# Editing a nanobody against release factor glutamine methyltransferase

Target, release factor glutamine methyltransferase from Pseudomonadota: MTRPEQSVDPVQTQQFRQLIAQRKQGHPVAHLTGQRGFWTLDLQVTPATLIPRPDTELLVELTLSKLKSGMSIADLGTGSGAIALALASERQDVQVIATDISAQALITAKLNAFQNQLQQVSFIRGQWLAAFAARSLDLIVSNPPYIEDTDPHLGQGDLRFEPRTALASGADGLDDLRVIVSQAAQVLRPGGWLLTEHGYLQSAAVQALFASSGFIEISAHQDFGGRDRVVMAQLPL

Starting nanobody binder, numbered sequentially along the chain: QVQLVESGGGLVQAGGSLRLSCAASGFTNGYYILYWYRQAPGKEREWVAAIIVVDGWTEYADSVKGRFTISRDNAKNTVYLQMNSLKPEDTAVYYCYVFRGREYWGQGTQVTVSA

Backbone model:
């Protein structure tokens, strides 16, 4: 670049200096750009939602392997809409419902649906499965909060700038997973599937939660780094 | 250049109504969320309502749902906050806000609800 001063607008220079200052404070790159790639989508992100993680794409892959035409499925705690929109982009023959207790998360997810031409996704404000009738869903998927409240990593790196309610889930990190697994056992149709992401040290505990709620065909799945990441199971017929 | 300018604040009796306006310029399309926030004296700034400008989808904080309505007029590049059934606890400086890689805040407009 040979003549930068001839092409530089004062507003662009101030914007660039502000981005550099925010990065020096440790603000996540996705917040500075306002975007994050996830699956095949480009998602707008805000401080009101979790920044989508690459490891969560395992949850999308596993869910797709269980989908059949005509299923009604729910993404619980949808955040920016990452999982729900990835699934809807691959399967237009499945009804996808995305829920979050955060109104700000839902409006972000709705914007992302509109921007990616996936407006067929339904958005419902609610706490986990409280608004769903018994035996009304074929599959439930969730990347819920699972970090322990006192985990020192919550004060480090990019996590400092994301909502605590999207990250932490009680003393052992399992408060939300307990609610989701218990409620899913009532809301799923016979033969329905539940898939959840969890922390890499939580696989055995999460499998036990599934078993004690009556799920069968319980399997644990690892991310590309070889760490336990997802538990998947089915209700009996 | 993004600019957000609020107007319409003032003094009103409890139970009354006001309409705030946010003139929003410098956006090339409507694919963004415009938020209203408010800040009462001695309190943290809190979210009130939001709208997706391109399609008009809205969300509200629980404390204002049913009393406040956010809307837009894209021909005028303006977003409105209609505030009905006002209470003294709605007294605050009201800000419009957009997040697109950085924060854009208006200067704020004072709303005072007398008992």
């Amino acid at each position: 670049m040979t003549r930068p001063e001839q092409s530089v607008d004062p507003v662009q220079t101030q914007q660039f200096r502000q981005l550099i200052a925010q990065r020096k404070q440790g603000h996540p790159v996705a917040h500075l750009t306002g975007q994050r790639g996830f699956w095949t989508l480009d998602l707008q992100v805000t401080p009101a939602t979790l920044i989508p993680r690459p490891d969560t794409e395992l949850l999308v892959e596993l869910t797709l392997s269980k989908l059949k035409s005509g299923m009604s499925i729910a993404d619980l705690g949808t955040g920016s809409g990452a999982i729900a929109l990835a699934l809807a982009s691959e399967r237009q023959d499945v009804q996808v419902i995305a829920t979050d207790i955060s109104a700000q998360a839902l409006i972000t997810a709705k914007l992302n649906a509109f921007q990616n031409q996936l407006q067929q996704v339904s958005f419902i404000r609610g706490q986990w499965l409280a608004a769903f009738a018994a035996r009304s869903l074929d599959l439930i998927v969730s990347n819920p909060p699972y970090i322990e409240d006192t985990d020192p990593h919550l004060g480090q790196g990019d996590l400092r700038f994301e909502p605590r309610t999207a990250l932490a889930s009680g003393a052992d990190g399992l408060d939300d997973l307990r609610v989701i697994v218990s409620q899913a056992a009532q809301v799923l149709r016979p033969g329905g599937w539940l898939l959840t992401e969890h922390g890499y040290l939580q696989s055995a505990a999460v499998q036990a939660l599934f078993a004690s709620s009556g799920f069968i065909e319980i399997s644990a799945h690892q991310d590309f780094g070889g760490r336990d990441r997802v538990v998947m199971a089915q209700l009996p017929l | 250049q993004v600019q957000l300018v609020e107007s319409g604040g003032g003094l009103v009796q409890a139970g009354g109504s006001l309409r705030l306006s946010c003139a929003a310029s410098g956006f090339t399309n409507g694919y963004y969320i415009l938020y209203w926030y408010r800040q009462a004296p001695g309190k943290e700034r809190e979210w009130v309502a939001a709208i997706i400008v391109v399609d008009g989808w809205t969300e509200y904080a629980d404390s204002v749902k049913g009393r406040f309505t956010i809307s837009r007029d894209n021909a005028k590049n303006t977003v409105y906050l209609q505030m009905n059934s006002l209470k003294p606890e709605d007294t605050a400086v009201y800000y419009c806000y957009v997040f697109r890689g950085r924060e854009y805040w208006g200067q704020g407009t004072q709303v005072t609800v007398s008992a």

Every structure and every effect on binding described here is computed, not measured.

## Design 1: Tyr35Trp

With Tyr35Trp in the binder's CDR1, predicted affinity rises over the starting design. Tyrosine only grazes the target's Thr46, Gln104 and Thr108, whereas tryptophan rests against Gln104 and Ile107 on a target helix. The larger ring probably fills the space there better. This design becomes the reference, on which further edits are made and judged.

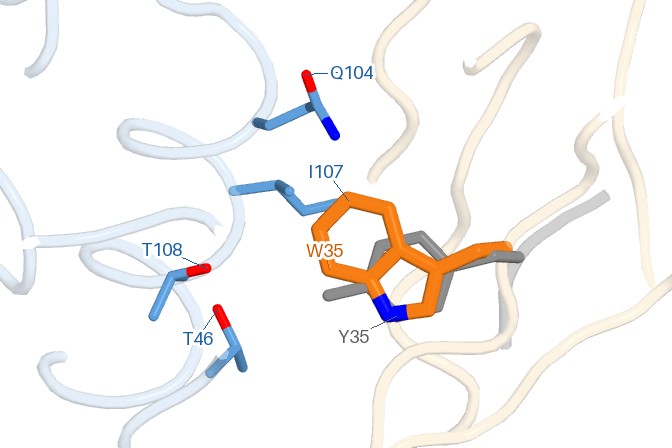
Tyr35Trp, with the old side chain gray, the new one orange, and target Thr46, Gln104, Ile107 and Thr108 blue. Throughout, dashed lines are the polar contacts of just the one model drawn; the text goes by what most predictions agree on, which may be fewer bonds.

## Design 2: Tyr31Lys/Ala50Phe/Tyr97His

Predicted affinity falls sharply with Tyr31Lys/Ala50Phe/Tyr97His, one edit in each CDR. In the reference, binder Tyr31 makes a backbone hydrogen bond to target Gln44 and leans on Phe114 and Gln115. Binder Ala50 meets target Ile107, and binder Tyr97 brushes target Pro47. The variant cannot be placed reliably. Crowding by phenylalanine is plausible, but the edits cannot be separated, and all are dropped.

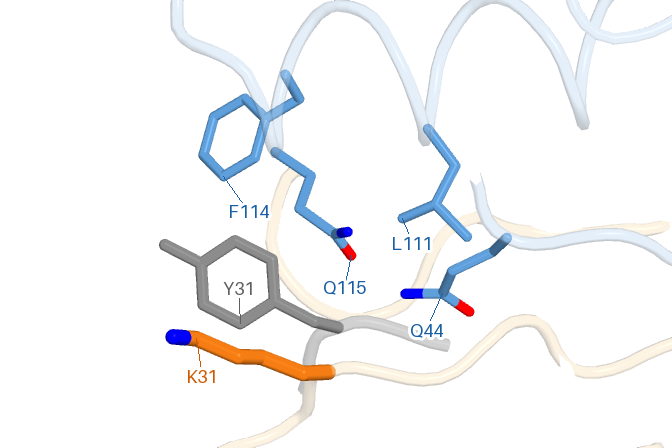
Tyr31Lys, overlaid on the reference pose, with target Gln44, Leu111, Phe114 and Gln115.

## Design 3: Tyr31Phe/Tyr32Val/Glu59Thr

Tyr31Phe/Tyr32Val/Glu59Thr leaves predicted affinity about level. In CDR1, Phe31 keeps the tyrosine's contacts and adds target Leu111, suggesting that the hydroxyl is dispensable, while position 32 still only skims that leucine. In CDR2, Thr59 preserves contact with target Ala103 and Ile107. The reference stands.

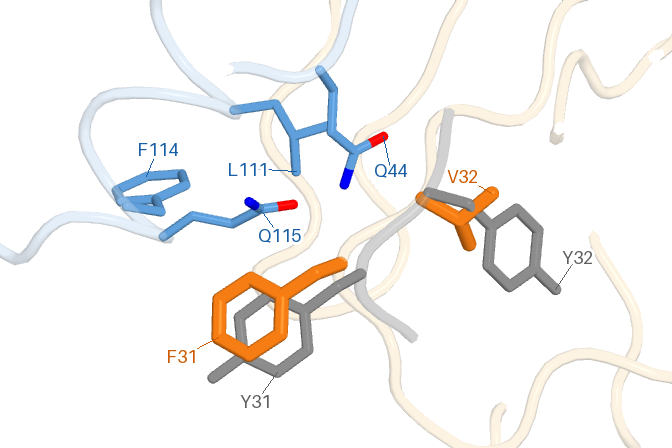
Tyr31Phe/Tyr32Val beside target Gln44, Leu111, Phe114 and Gln115.

## Design 4: Gly30Arg/Trp35Tyr/Val53Thr

Gly30Arg/Trp35Tyr/Val53Thr brings a large fall in predicted affinity and is discarded. Restoring tyrosine trades the tryptophan's fit against target Gln104 and Ile107 for glancing contacts, which, given design 1, probably explains part of the loss. Binder positions 30 and 53 have no lasting target contact before or after, though they could act indirectly.

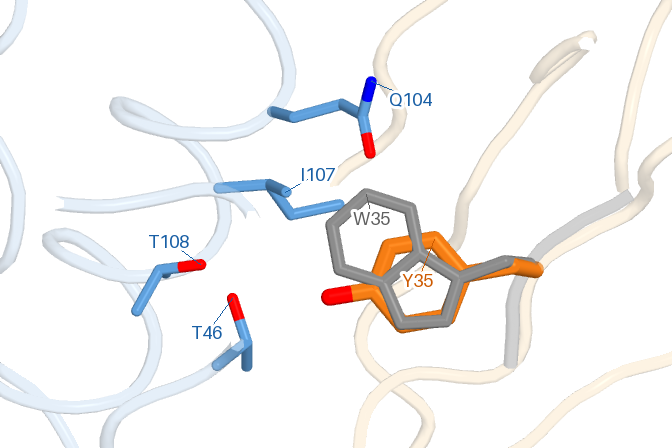
Trp35Tyr with target Thr46, Gln104, Ile107 and Thr108.

## Design 5: Asp55Asn

Predicted affinity rises with Asp55Asn in CDR2. Both side chains lie against target Phe114, so the contacts alone do not explain the gain. A neutral amide may be easier than a charged carboxylate to shield from water beside an aromatic ring. Asn55 joins Trp35 in the reference.

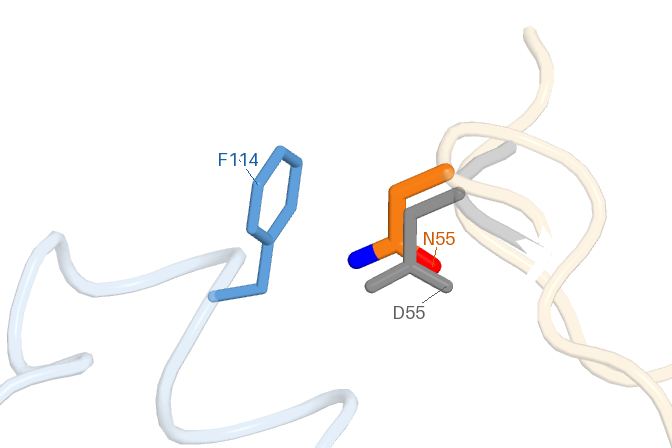
Asp55Asn next to target Phe114.

## Design 6: Ile52Met

Under Ile52Met, also in CDR2, predicted affinity falls. Methionine reaches the same target residues, Ile107, Lys110 and Leu111, while elsewhere binder Arg102 loses its hydrogen bond to target Gln18. Branched isoleucine may suit this helix surface better than a longer, more flexible chain, and it is retained.

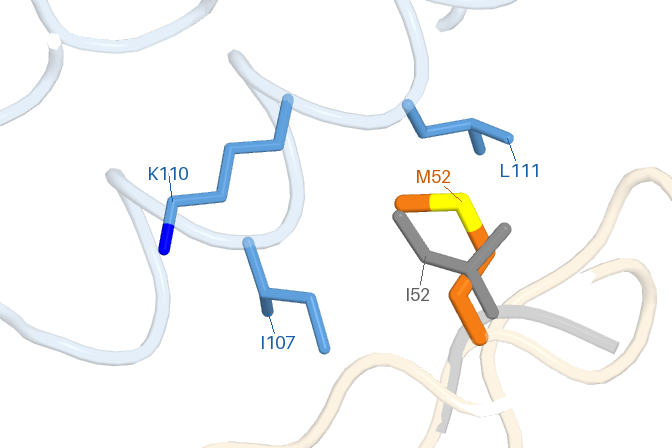
Ile52Met facing target Ile107, Lys110 and Leu111.

## Design 7: Ile51Leu/Ile52Phe/Gly101Val

A steep fall in predicted affinity follows Ile51Leu/Ile52Phe/Gly101Val. In the reference, binder Ile51 grazes target Ile107, binder Ile52 sits against the same helix, and Gly101 in CDR3 skims target Leu19 and His31 through Gly34. The variant has no dependable binding pose. Added bulk at 52 or 101 could obstruct the fit, but no single edit can be blamed. None is kept.

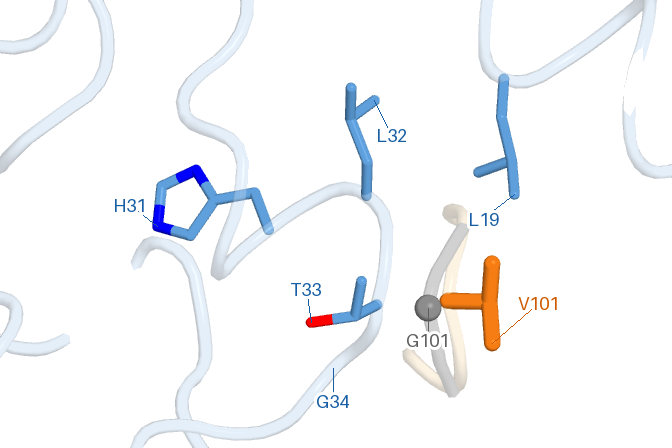
Gly101Val with target Leu19 and His31 through Gly34.

## Design 8: Tyr97Leu

Tyr97Leu in CDR3 makes little difference to predicted affinity. A faint contact with target Pro47 disappears, as does the one between binder Ile33 and target Thr108. Neither seems to contribute much, and the reference keeps Tyr97.

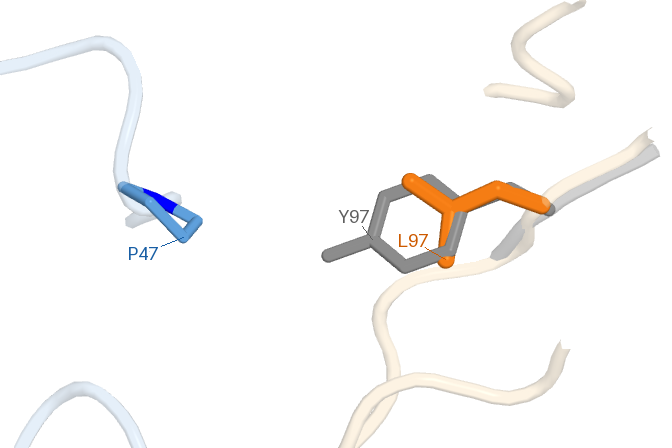
Tyr97Leu with target Pro47.

## Design 9: Ile51Val

Predicted affinity holds steady with Ile51Val in CDR2. Either residue only just reaches target Ile107, so removing one carbon probably costs the interface little. The edit is not adopted.

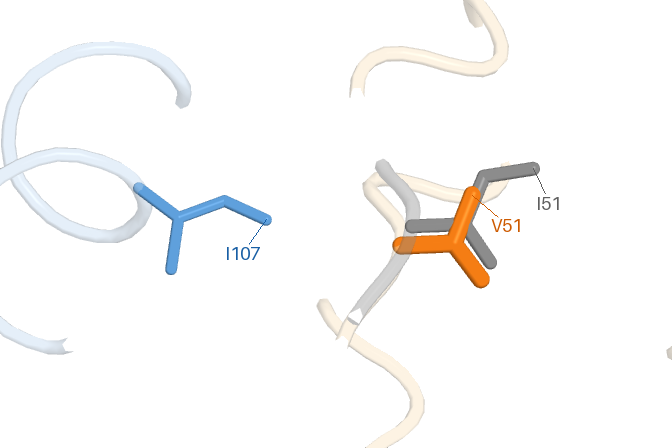
Ile51Val near target Ile107.

## Design 10: Tyr31Glu

After Tyr31Glu in CDR1, predicted affinity is essentially unchanged. Glutamate still meets target Phe114 and gains a hydrogen bond to Gln115, but the backbone bond to target Gln44 goes, and binder Asn55 loses touch with Phe114. These changes may cancel. Tyr31 stays in the reference.

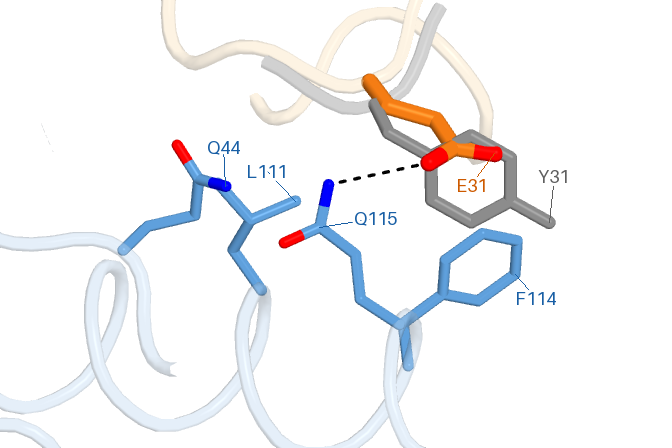
Tyr31Glu among target Gln44, Leu111, Phe114 and Gln115.

## Design 11: Gly101Pro

Gly101Pro in CDR3 gives about the same predicted affinity. Glycine's light contacts with target Leu19 and His31 through Gly34 give way to a firmer one with Thr33. A compact ring apparently fits without adding a net benefit, so the reference is unaltered.

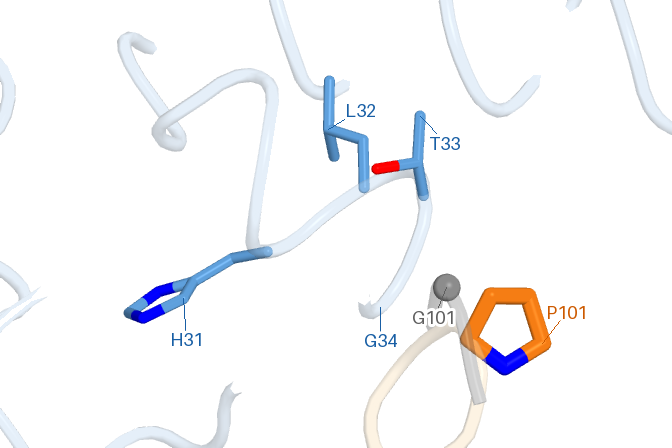
Gly101Pro alongside target His31, Leu32, Thr33 and Gly34.

## Design 12: Ile33Trp

With Ile33Trp in CDR1, predicted affinity falls heavily. Isoleucine nestles against target Ile107, Thr108 and Leu111, whereas the tryptophan variant cannot be positioned with any certainty. This site is probably already full, leaving no room for the large ring that helps at binder position 35. Ile33 remains.

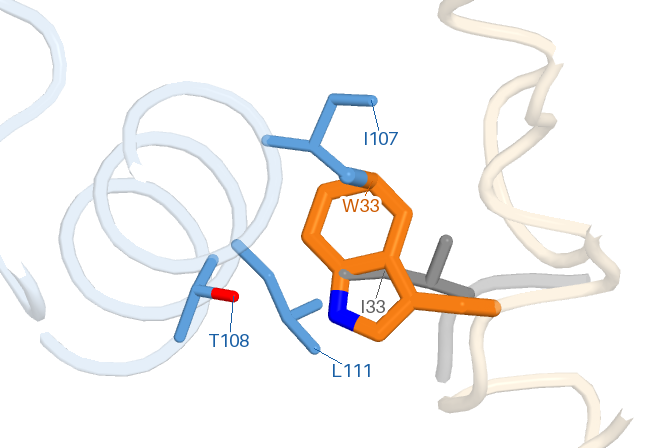
Ile33Trp with target Ile107, Thr108 and Leu111.

## Design 13: Glu59Leu

Glu59Leu in CDR2 makes predicted affinity fall and is set aside. Leucine keeps contact with target Ala103 and Ile107 but cannot form glutamate's salt bridge to Lys110. Binder Ala50 also loses target Ile107, and binder Asp62 its salt bridge to target Arg125. Lost charge pairing may contribute, yet neutral threonine is tolerated alongside other edits in design 3, so leucine's shape or lack of polarity may matter too.

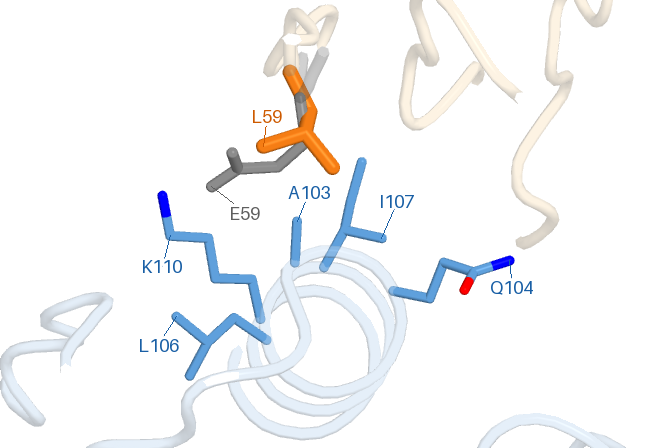
Glu59Leu with target Ala103, Ile107, Lys110 and their neighbors.

## Design 14: Asn29Asp/Trp57Asp/Arg102Tyr

Asn29Asp/Trp57Asp/Arg102Tyr produces a rise in predicted affinity. In CDR3, Tyr102 hydrogen bonds to target Gln18, as arginine does, and also lies against it. In CDR2, Asp57 gives up tryptophan's contacts with target Lys110 and Phe114 and merely brushes Ile107. Position 29 in CDR1 makes no persistent contact either way. The added contact with Gln18 is a plausible source of the gain, but no edit is tested alone. All three enter the reference.

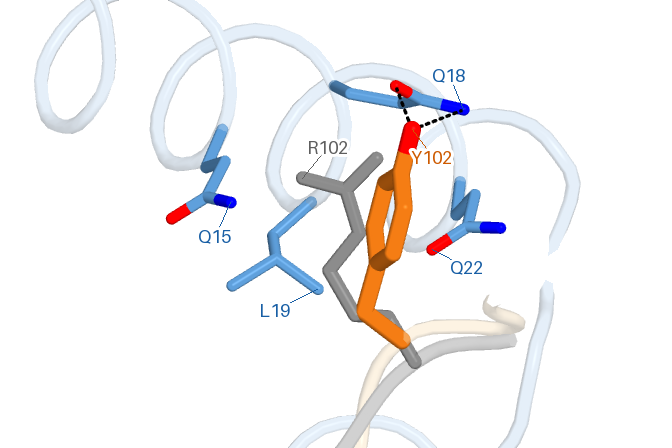
Arg102Tyr with target Gln15, Gln18, Leu19 and Gln22.

## Design 15: Tyr97Trp

Predicted affinity hardly moves with Tyr97Trp in CDR3. The larger ring still only grazes target Pro47. Together with the leucine result, this suggests that the position adds little to the interface. Tyrosine is kept.

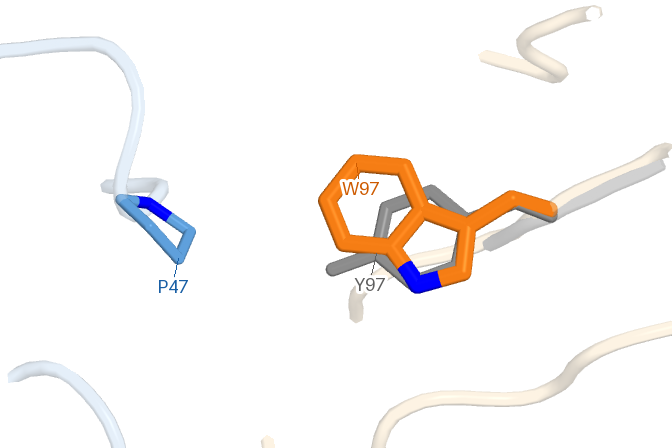
Tyr97Trp near target Pro47.

## Design 16: Tyr32Lys/Phe99Tyr/Gly101Ser

With Tyr32Lys/Phe99Tyr/Gly101Ser, predicted affinity falls far below that of the reference. Binder Lys32 meets target Leu111 and Gln115, where tyrosine only skims the leucine. In CDR3, Tyr99 and Ser101 hydrogen bond to the backbone of target His31 and Leu32, respectively. However, Tyr99 loses phenylalanine's close fit with target His31 and Val45, keeping Thr46 and Pro47.

Elsewhere, binder Gln1 loses target Val11, and binder Tyr31 loses target Gln44 and Phe114. The new polar groups may shift the binder at the expense of existing contacts, though their individual effects are unknown. The edits are dropped.

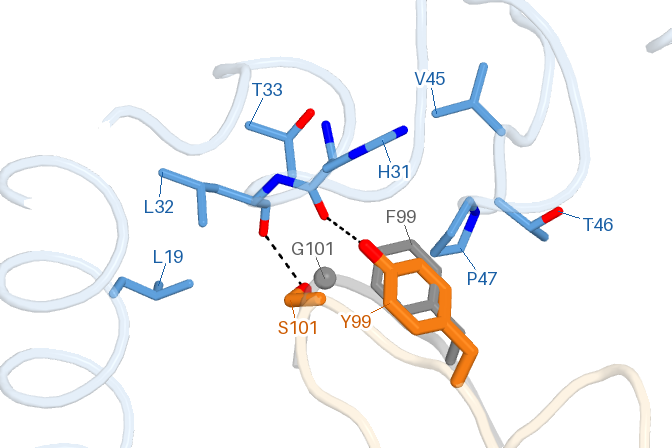
Phe99Tyr/Gly101Ser with target residues including His31, Leu32, Val45, Thr46 and Pro47.

## The resulting design: Asn29Asp/Tyr35Trp/Asp55Asn/Trp57Asp/Arg102Tyr

Design 14 is the best overall, with predicted affinity far above the start and a confidently modelled interface.

Its sequence: QVQLVESGGGLVQAGGSLRLSCAASGFTDGYYILWWYRQAPGKEREWVAAIIVVNGDTEYADSVKGRFTISRDNAKNTVYLQMNSLKPEDTAVYYCYVFRGYEYWGQGTQVTVSA

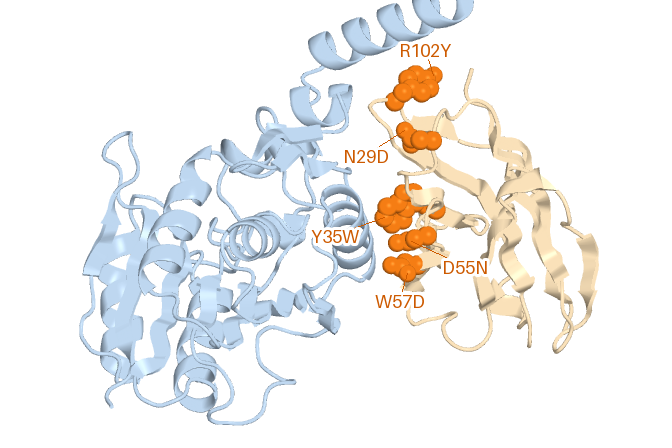
The whole final complex, with the target pale blue, the binder pale orange, and side chains that differ from the start as orange spheres.

## What this target wants from a binder

The predictions favor a well-fitted, largely hydrophobic cover for the target helix from Ala103 to Gln115. On the binder, that means tryptophan at 35, branched isoleucines at 33 and 52, and a neutral amide rather than aspartate at 55. Glutamate at 59, paired with target Lys110, is preferred to leucine. Framework Tyr37, Trp47 and Asp62 add contacts but are untested.

Away from that helix, the best model sets binder Phe99 against target His31 and the Val45 to Pro47 loop, and binder Tyr102 against target Gln18, although neither position is varied alone. Binder positions 31, 51, 97 and 101 accept some substitutions without gain.

The predictions argue against a bulky ring at 33, methionine at 52, and combinations that gain hydrogen bonds while giving up established contacts across the interface.